# Editing a nanobody against KhpA

The target was the bacterial RNA-binding protein KhpA.

Target sequence: MSYRPFVETLVRSVVENPDEIQIDEEHEMGTRTFYVRVSPEDVGKVIGKSGRVVSAIRCVVSAVAAKSREKAFVKIVTD

Starting nanobody, numbered sequentially rather than by an antibody scheme: QLQLQESGPGLVKPSETLSLTCTVSGGSITAGLYFWGWIRQPPGKGLEWIGDIAIKGGTDYNPSLENRVTISVDTSKNQFSLKLSSVTAADTAVYYCARADVNAPKMGEYDVRGQGTLVTVSS

The predicted pose of the binder on its target:
Amino acid sequence: MSYRPFVETLVRSVVENPDEIQIDEEHEMGTRTFYVRVSPEDVGKVIGKSGRVVSAIRCVVSAVAAKSREKAFVKIVTD
Amino acid sequence: QLQLQESGPGLVKPSETLSLTCTVSGGSITAGLYFWGWIRQPPGKGLEWIGDIAIKGGTDYNPSLENRVTISVDTSKNQFSLKLSSVTAADTAVYYCARADVNAPKMGEYDVRGQGTLVTVSS
Repeated sequence: MSYRPFVETLVRSVVENPDEIQIDEEHEMGTRTFYVRVSPEDVGKVIGKSGRVVSAIRCVVSAVAAKSREKAFVKIVTD
Repeated sequence: QLQLQESGPGLVKPSETLSLTCTVSGGSITAGLYFWGWIRQPPGKGLEWIGDIAIKGGTDYNPSLENRVTISVDTSKNQFSLKLSSVTAADTAVYYCARADVNAPKMGEYDVRGQGTLVTVSS
């Protein structure tokens, strides 16, 4: 099951420039890694204070992945 | 081989403001996604997190200190700083600056730390 749209929905919910979101997915032997790129002005919104926003996203995404016996990672990417 | 170095007065009078600067060398403070933080160790006690700043994500502070602490960045000097106001003897400690990677497998683990600087609050 692909849950990339779920990851995108979470990120869209916290950014001001949703049209600039790019999410690349890597899938390898039961592990999925989502590389999340947002506009420069939205990076801080995705991270949050002490990483609280990105940690919450990772927690929920990991719970979804576990339903398919997968590990999921979310990485914030910048240029 | 990024390095962090604390600097600032080693002696501060009660009620005054403790001010420290962390100089980053061997890399740019704006490169990558990192938290830049301050921790301290009072004599005979464990480490206490003071707060951190992400260049693009803002500041976060220990709730017990948040009314007295300010962390800021000067990207042109490749430095970040700590100000702790209204100090008392309880603020005497070794102060360390440190860095943590936003994408690290375990959030909040510092991958680089300075040598530490003793700040004594005494009249």

Every structure and every change in binding described here was computed, not measured.

## Trial 1: Asn103

I'd call tyrosine in place of the binder's Asn103 a heavy loser for predicted binding. In CDR3, the asparagine had hydrogen-bonded to target Arg58 and the backbone of target Ile76 while resting against target Lys75. The variant could not be placed reliably, so poor accommodation of the larger ring was only an inference. The starting design remained the current lead.

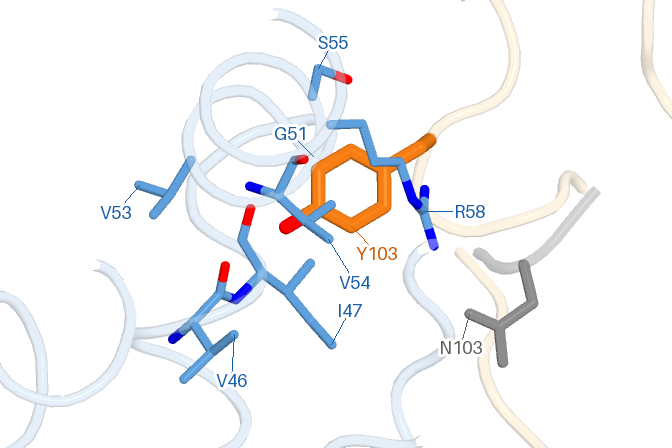
Tyrosine (orange) in place of Asn103 (gray), overlaid on the earlier pose near target Val54, Ser55 and Arg58 (blue). Throughout, dashed lines are the polar contacts of just the one model drawn; only those that persist from model to model count as bonds in the text.

## Trial 2: Leu33, Phe35 and Asn103

This mutant carried threonine in place of Leu33, tyrosine in place of Phe35 and phenylalanine in place of Asn103; predicted binding was greatly diminished. Leu33 had covered target Val43, Ile47, Ile76 and Thr78, a largely hydrophobic patch, and Phe35 had met target Ile47, Ser50 and Gly51. No dependable pose emerged, and no single edit could be blamed.

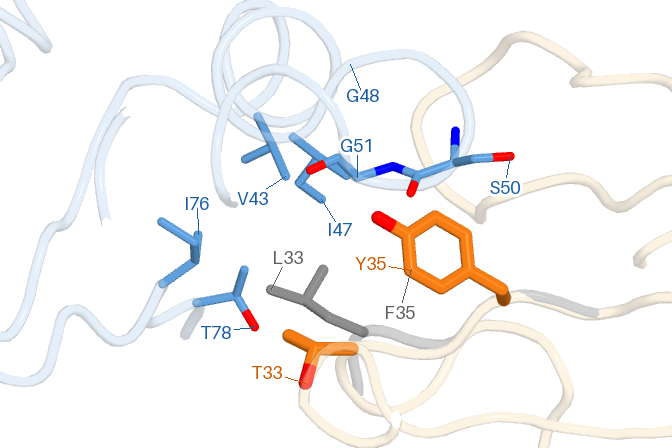
Threonine in place of Leu33 and tyrosine in place of Phe35, overlaid on the earlier pose near target Ile47, Ser50 and Ile76.

## Trial 3: Gly57, Met107 and Gly108

With alanine in place of Gly57, leucine in place of Met107 and arginine in place of Gly108, modelled binding was improved. Ala57 packed against target Gly44, Ile47 and Gly48, where glycine had only grazed the surface. Target glycines leave backbone exposed, which a methyl group can cover. Arg108 added a hydrogen bond to target Ser50, while Leu107, like methionine, made only light contact. Their contributions were not separated, and all three entered the current lead.

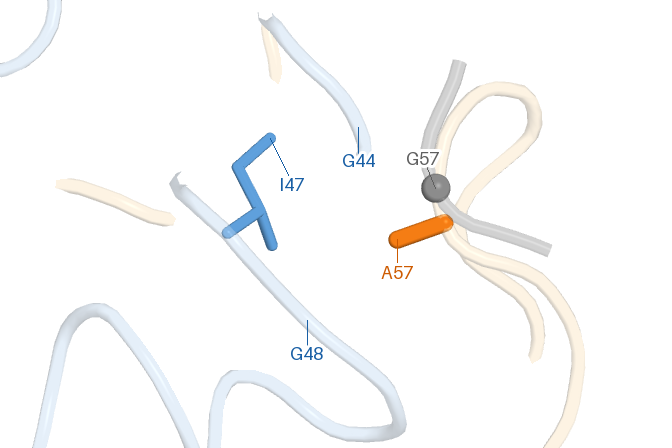
Alanine in place of Gly57, beside target Gly44, Ile47 and Gly48.

## Trial 4: Phe35

Judged against the current lead, threonine in place of Phe35 conferred improved predicted binding. The ring had reached target Ile47, Ser50 and Gly51; threonine kept only Ser50. Elsewhere, binder Asp52 gained contact with that serine, and target Arg58 exchanged its hydrogen bond with binder Asn103 for one with the backbone of binder Ala104. The smaller side chain may have let its neighbours settle more favourably. This edit was carried forward.

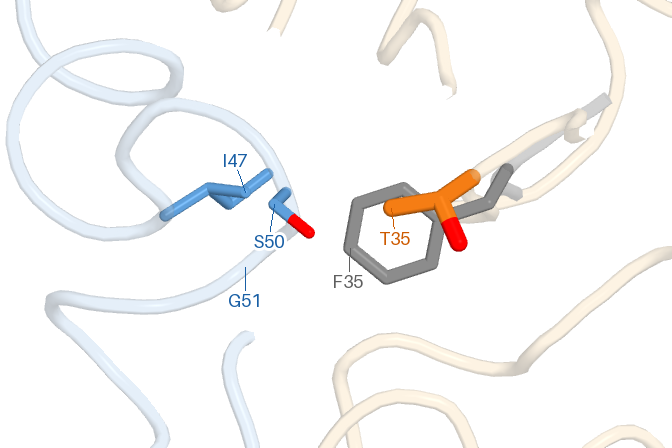
Threonine in place of Phe35, beside target Ile47, Ser50 and Gly51.

## Trial 5: Asn103, Ala104 and Pro105

With tyrosine in place of Asn103, tryptophan in place of Ala104 and tryptophan in place of Pro105, the binder was expected to bind far less avidly. Tyr103 kept the hydrogen bond to target Ile76 and added packing on target Val54 and Arg58, while Trp105 reached target Ser50, Gly51 and Arg52. However, binder positions 102 and 104 lost their backbone hydrogen bonds to target Arg58, and binder Leu33 left target Thr78. The new packing apparently could not repay such losses.

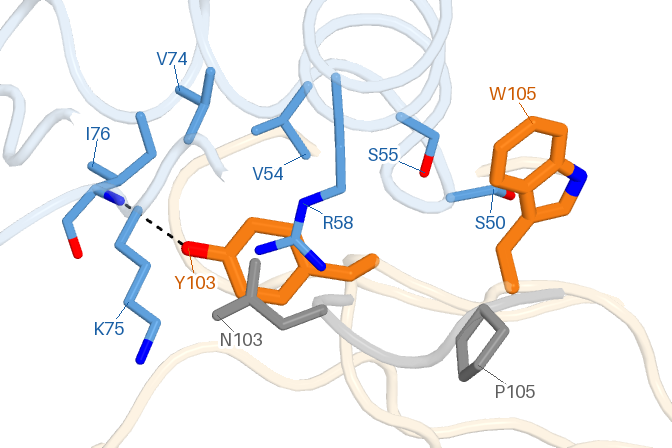
Tyrosine in place of Asn103 and tryptophan in place of Pro105 near target Ser50, Arg58 and Ile76, with the old binder overlaid on the new pose.

## Trial 6: Asp60, Asn103 and Ala104

The complex with lysine in place of Asp60, tyrosine in place of Asn103 and aspartate in place of Ala104 was predicted to hold far less tightly than the current lead's. Binder Asp60 had formed a salt bridge with target Arg52, which lysine would be expected to repel. No trustworthy pose was available to check this, and Tyr103 had already fared badly alone.

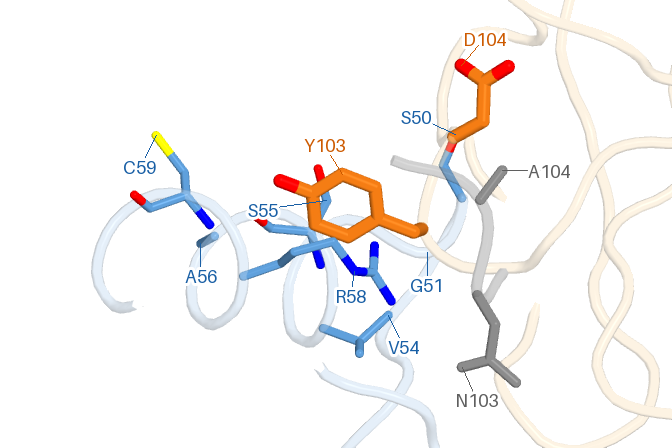
Tyrosine in place of Asn103 and aspartate in place of Ala104, overlaid on the earlier pose near target Val54, Ser55 and Arg58.

## Trial 7: Leu107

I'd call proline in place of Leu107 about neutral for predicted binding. In the current lead, leucine lay against target Gly51, Arg52 and Ser55, whereas proline merely brushed Ser55. That packing therefore seemed to contribute little. Leucine was retained.

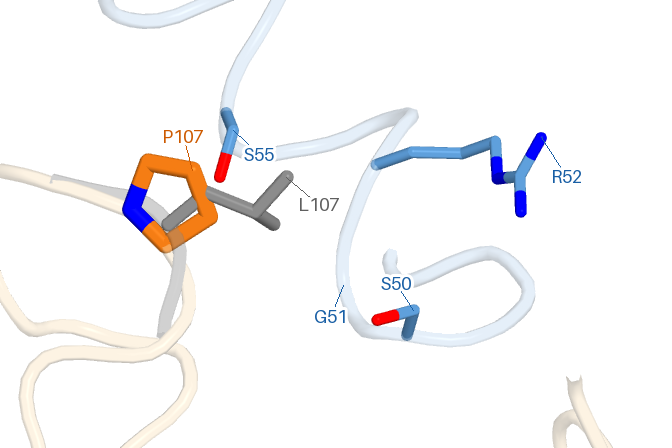
Proline in place of Leu107, beside target Gly51, Arg52 and Ser55.

## Trial 8: Leu33, Thr35 and Leu107

This mutant had tyrosine in place of Leu33, phenylalanine in place of Thr35 and glutamate in place of Leu107; computed binding fell sharply. Leu33 had contacted target Ile47, Ile76 and Thr78, a surface suited to an aliphatic side chain, and Phe35 reversed an earlier gain beside target Ser50. Either edit might have hurt, but the variant's placement was too uncertain to say.

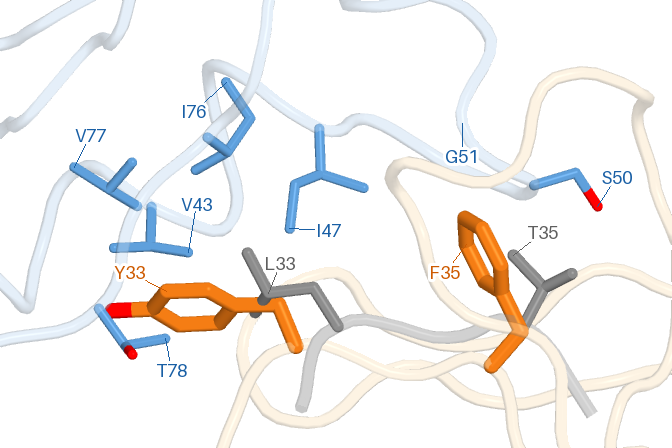
Tyrosine in place of Leu33 and phenylalanine in place of Thr35, near target Ile47, Ser50 and Ile76.

## Trial 9: Ala57, Ala104 and Arg108

Binding-wise, the variant with lysine in place of Ala57, glutamate in place of Ala104 and glutamate in place of Arg108 was predicted to be severely impaired. Ala57 had nestled against target Gly44 and Gly48, perhaps leaving little room for lysine. Arg108 had sat near the like charge of target Arg52, but any benefit from reversing its charge did not rescue this combination, which gave no reliable pose.

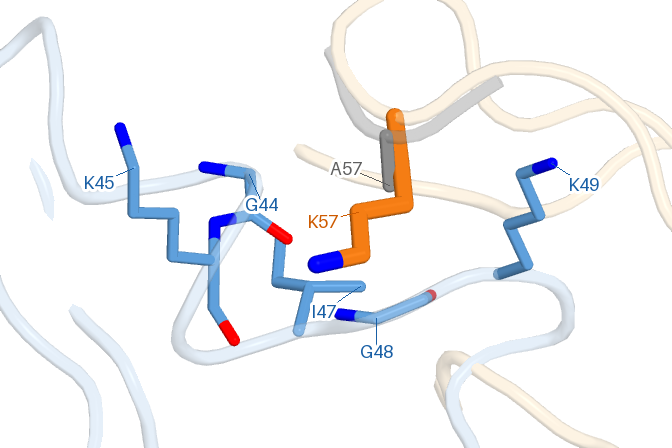
Lysine in place of Ala57, overlaid on the earlier pose near target Gly44, Lys45 and Gly48.

## Trial 10: Lys56, Thr59 and Arg108

Against the current lead, histidine in place of Lys56, serine in place of Thr59 and glutamate in place of Arg108 conferred diminished predicted binding. His56 preserved the contact with target Val43, and Ser59 still skimmed target Lys49. Glu108 lost the hydrogen bond to target Ser50 without pairing with target Arg52. That was the clearest contact change, although its effect was not isolated.

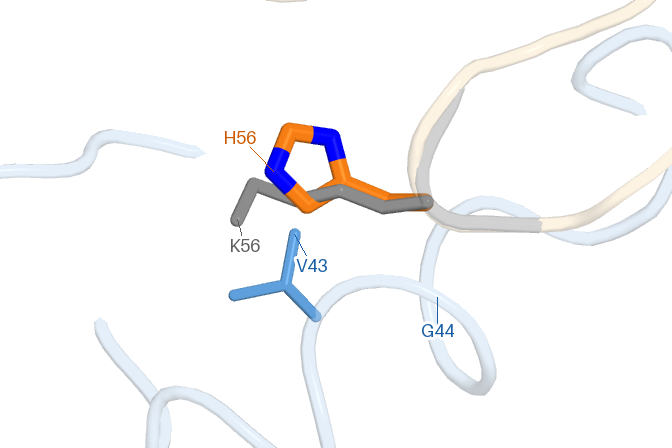
Histidine in place of Lys56, beside target Val43 and Gly44.

## Trial 11: Leu33, Asp52 and Val102

With histidine in place of Leu33, asparagine in place of Asp52 and asparagine in place of Val102, the binder was predicted to bind much less avidly. Leu33 and Val102 had both leaned on target Ile47, and binder Asp52 had hydrogen-bonded to target Ser50. Polar replacements plausibly suited the isoleucine poorly, though no convincing pose showed what they did.

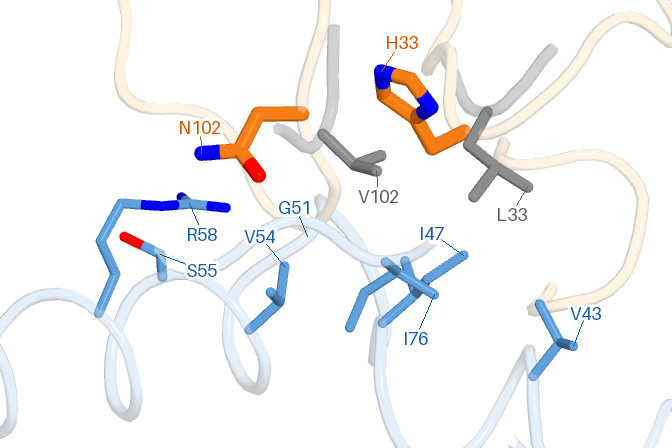
Histidine in place of Leu33 and asparagine in place of Val102, overlaid on the earlier pose near target Ile47, Arg58 and Ile76.

## Trial 12: Asp52, Asn103 and Arg108

The complex with serine in place of Asp52, tryptophan in place of Asn103 and threonine in place of Arg108 was modelled as far weaker than the current lead's. All three original residues had made hydrogen bonds: Asp52 and Arg108 to target Ser50, and Asn103 to the backbone of target Ile76. Disrupting them was a possible cause, but the variant's position was unresolved.

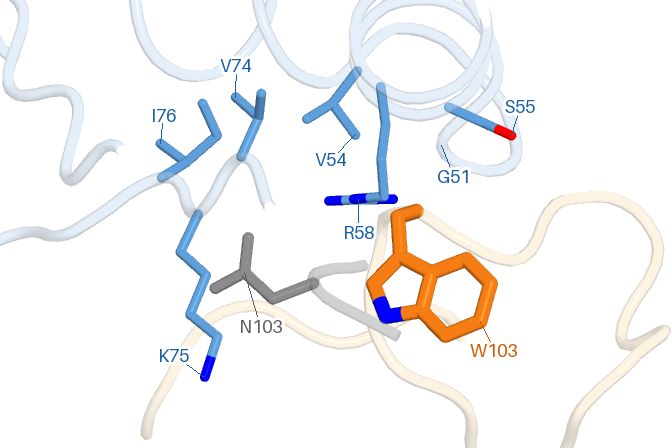
Tryptophan in place of Asn103, overlaid on the earlier pose near target Arg58, Lys75 and Ile76.

## Trial 13: Asp60

I'd call glutamate in place of Asp60 a major loser for predicted binding. Aspartate had packed against target Lys49 and Ser50 and formed a salt bridge with target Arg52. Glutamate only grazed the serine, and the pose shifted. Since the edit kept the charge and added just one methylene group, this site seemed to require a particular reach.

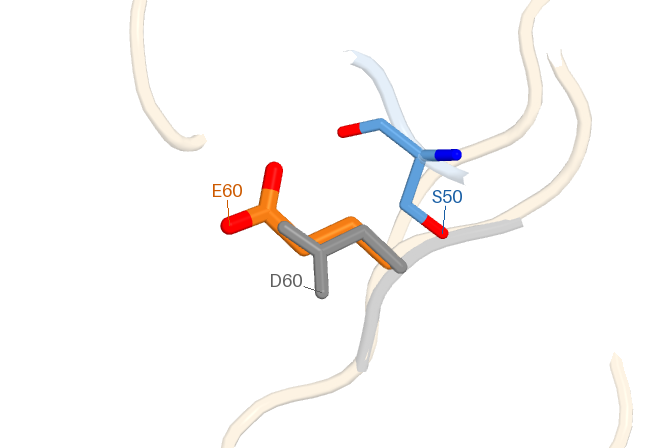
Glutamate in place of Asp60 near target Ser50, with the old binder overlaid on the new pose.

## Trial 14: Ala57, Gly58 and Asn103

This mutant combined glutamine in place of Ala57, aspartate in place of Gly58 and tryptophan in place of Asn103; predicted binding dropped steeply. Binder Gly58 had hardly touched target Lys49, but Ala57 and Asn103 had both sat close to target backbone. Added bulk there may have interfered, though no credible pose supported a specific explanation.

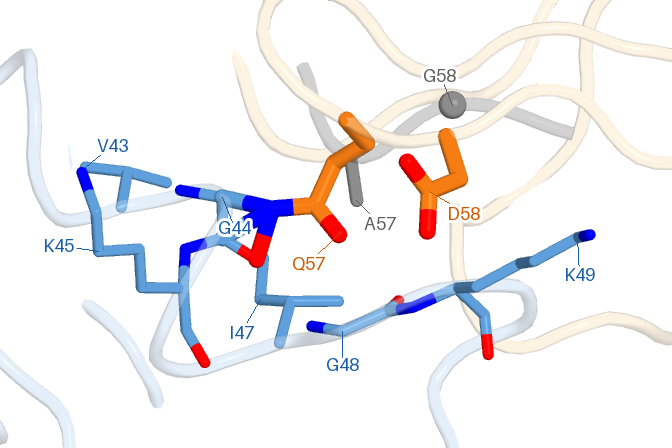
Glutamine in place of Ala57 and aspartate in place of Gly58, near target Gly44, Gly48 and Lys49.

## Trial 15: Ala57

The variant with tyrosine in place of Ala57 was greatly impaired in computed binding. Alanine had fitted against target Gly44 and Gly48, whereas the tyrosine variant could not be positioned with confidence. This lone edit suggested that, in the current lead, the spot suited a methyl group much better than a ring.

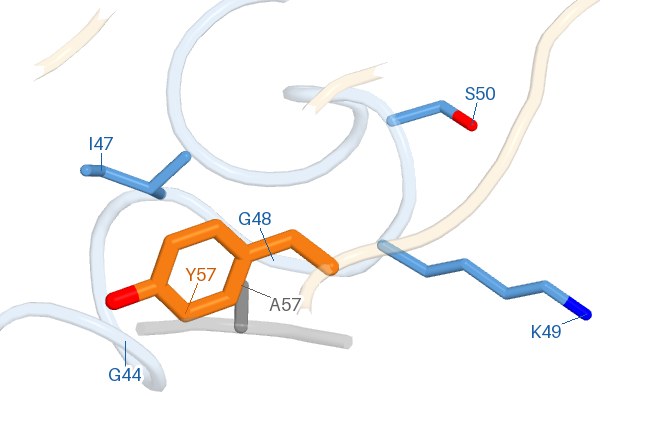
Tyrosine in place of Ala57, near target Gly44, Ile47 and Gly48.

## Trial 16: Asp52

Judged against the current lead, threonine in place of Asp52 conferred much poorer predicted binding. The hydrogen bond and packing with target Ser50 dwindled to a glancing contact. Binder Leu33 also left target Ile47, and target Arg58 switched its hydrogen bond from binder Ala104 back to Asn103. The carboxylate, a good partner for a serine hydroxyl, may have helped align the wider interface.

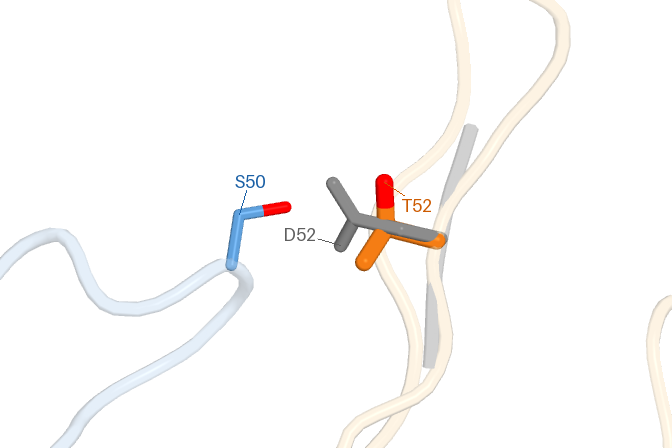
Threonine in place of Asp52, beside target Ser50.

## Trial 17: Thr59

With lysine in place of Thr59, the binder was expected to bind far less avidly. Threonine had scarcely touched target Lys49, so lost packing offered little explanation. Repulsion between the two lysines was plausible, but there was no dependable pose to examine.

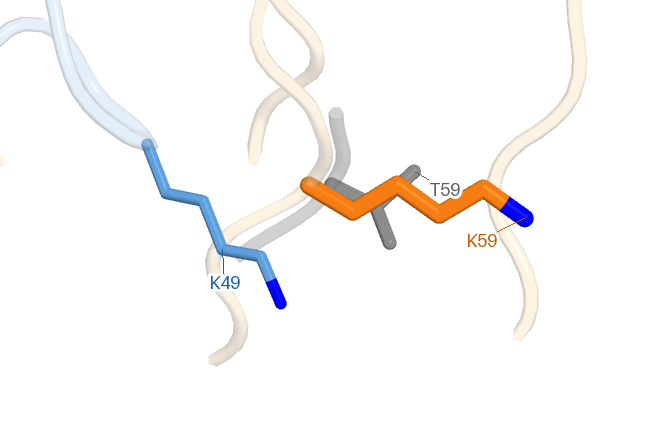
Lysine in place of Thr59, overlaid on the earlier pose near target Lys49.

## Trial 18: Thr35, Ala54 and Thr59

The complex with isoleucine in place of Thr35, asparagine in place of Ala54 and aspartate in place of Thr59 was predicted to hold more tightly than the current lead's. Ile35 kept the contact with target Ser50. Asn54 reached target Ile47, where alanine had made no steady contact, while binder Leu33 withdrew from it. Asp59 only brushed target Lys49, though their opposite charges may have helped. No edit could be credited alone, and all three joined the current lead.

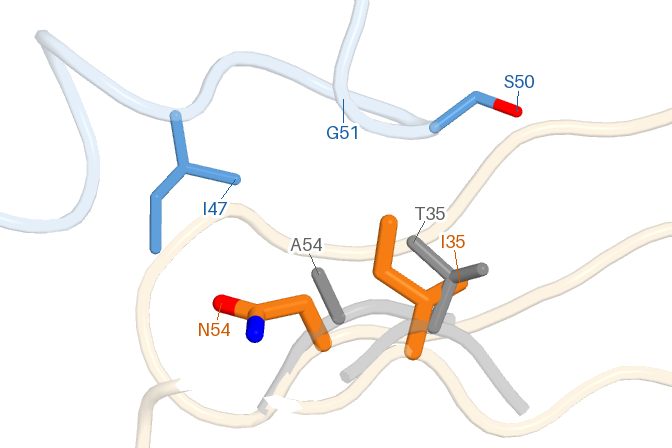
Isoleucine in place of Thr35 and asparagine in place of Ala54, near target Ile47, Ser50 and Gly51.

## Trial 19: Lys56, Ala57 and Val102

I'd call the combination of glycine in place of Lys56, tyrosine in place of Ala57 and isoleucine in place of Val102 a loser for predicted binding. Gly56 gave up target Val43, Tyr57 spread across target Gly44, Lys45, Gly48 and Lys49, and Ile102 kept valine's contacts. Among other changes, binder Asn54 gained a hydrogen bond to the backbone of target Gly44, while binder Ala104 lost its bond to target Arg58. Tyrosine could evidently be accommodated in this setting, but the gains apparently fell short of the losses.

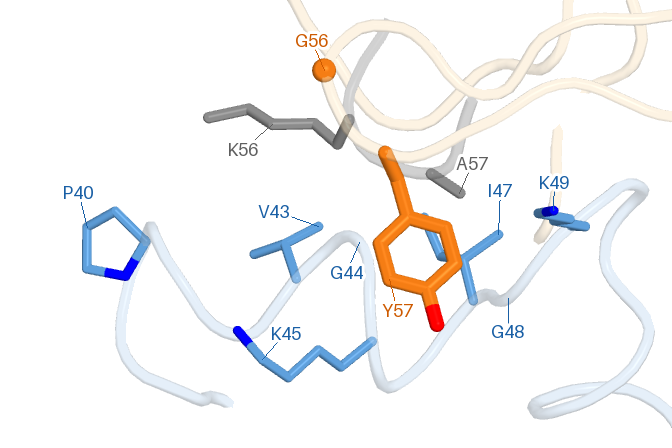
Tyrosine in place of Ala57 and glycine in place of Lys56, near target Val43, Gly44, Gly48 and Lys49.

## What KhpA wanted from a binder

The best design came from trial 18, and its predicted binding was far better than the starting nanobody's. It differed by Ile35, Asn54, Ala57, Asp59, Leu107 and Arg108.

Final sequence: QLQLQESGPGLVKPSETLSLTCTVSGGSITAGLYIWGWIRQPPGKGLEWIGDINIKAGDDYNPSLENRVTISVDTSKNQFSLKLSSVTAADTAVYYCARADVNAPKLREYDVRGQGTLVTVSS

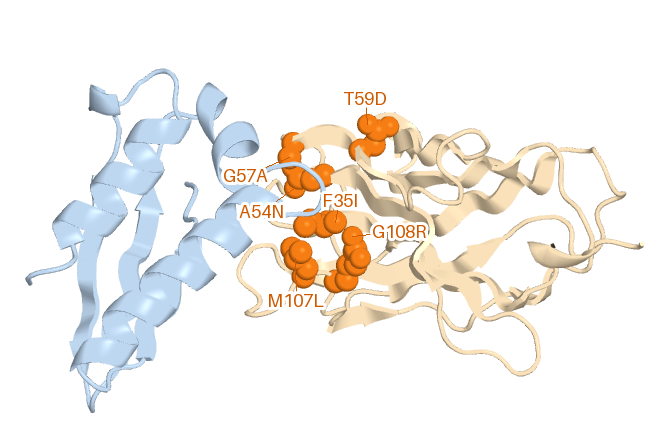
The final complex, with the target pale blue, the binder pale orange and side chains that differ from the start as orange spheres.

Around target Lys49, Ser50 and Arg52, the predictions favored short acidic side chains: binder Asp52 to hydrogen-bond with the serine and Asp60 to pair with the arginine. Nearby, binder position 35 did better with threonine than phenylalanine, and the best design used isoleucine, another beta-branched residue.

Along the target's hydrophobic surface, they favored modest bulk. Binder Ala57 covered target Gly44 and Gly48 and joined Asn54 and Val102 around target Ile47. Binder Leu33 met target Ile76 and Thr78, and Lys56 met target Val43.

In CDR3, the favored design kept Asn103 bonded to the backbone of target Ile76, and the backbones of Val102 and Ala104 bonded to target Arg58. Position 107 tolerated proline, while Arg108's own value remained unproven.

The predictions argued against lengthening Asp60, exchanging Asp52 for threonine, placing lysine at binder position 59, or putting aromatic rings at positions 57 and 103. Even where those rings added contacts, the designs carrying them were predicted to bind less well.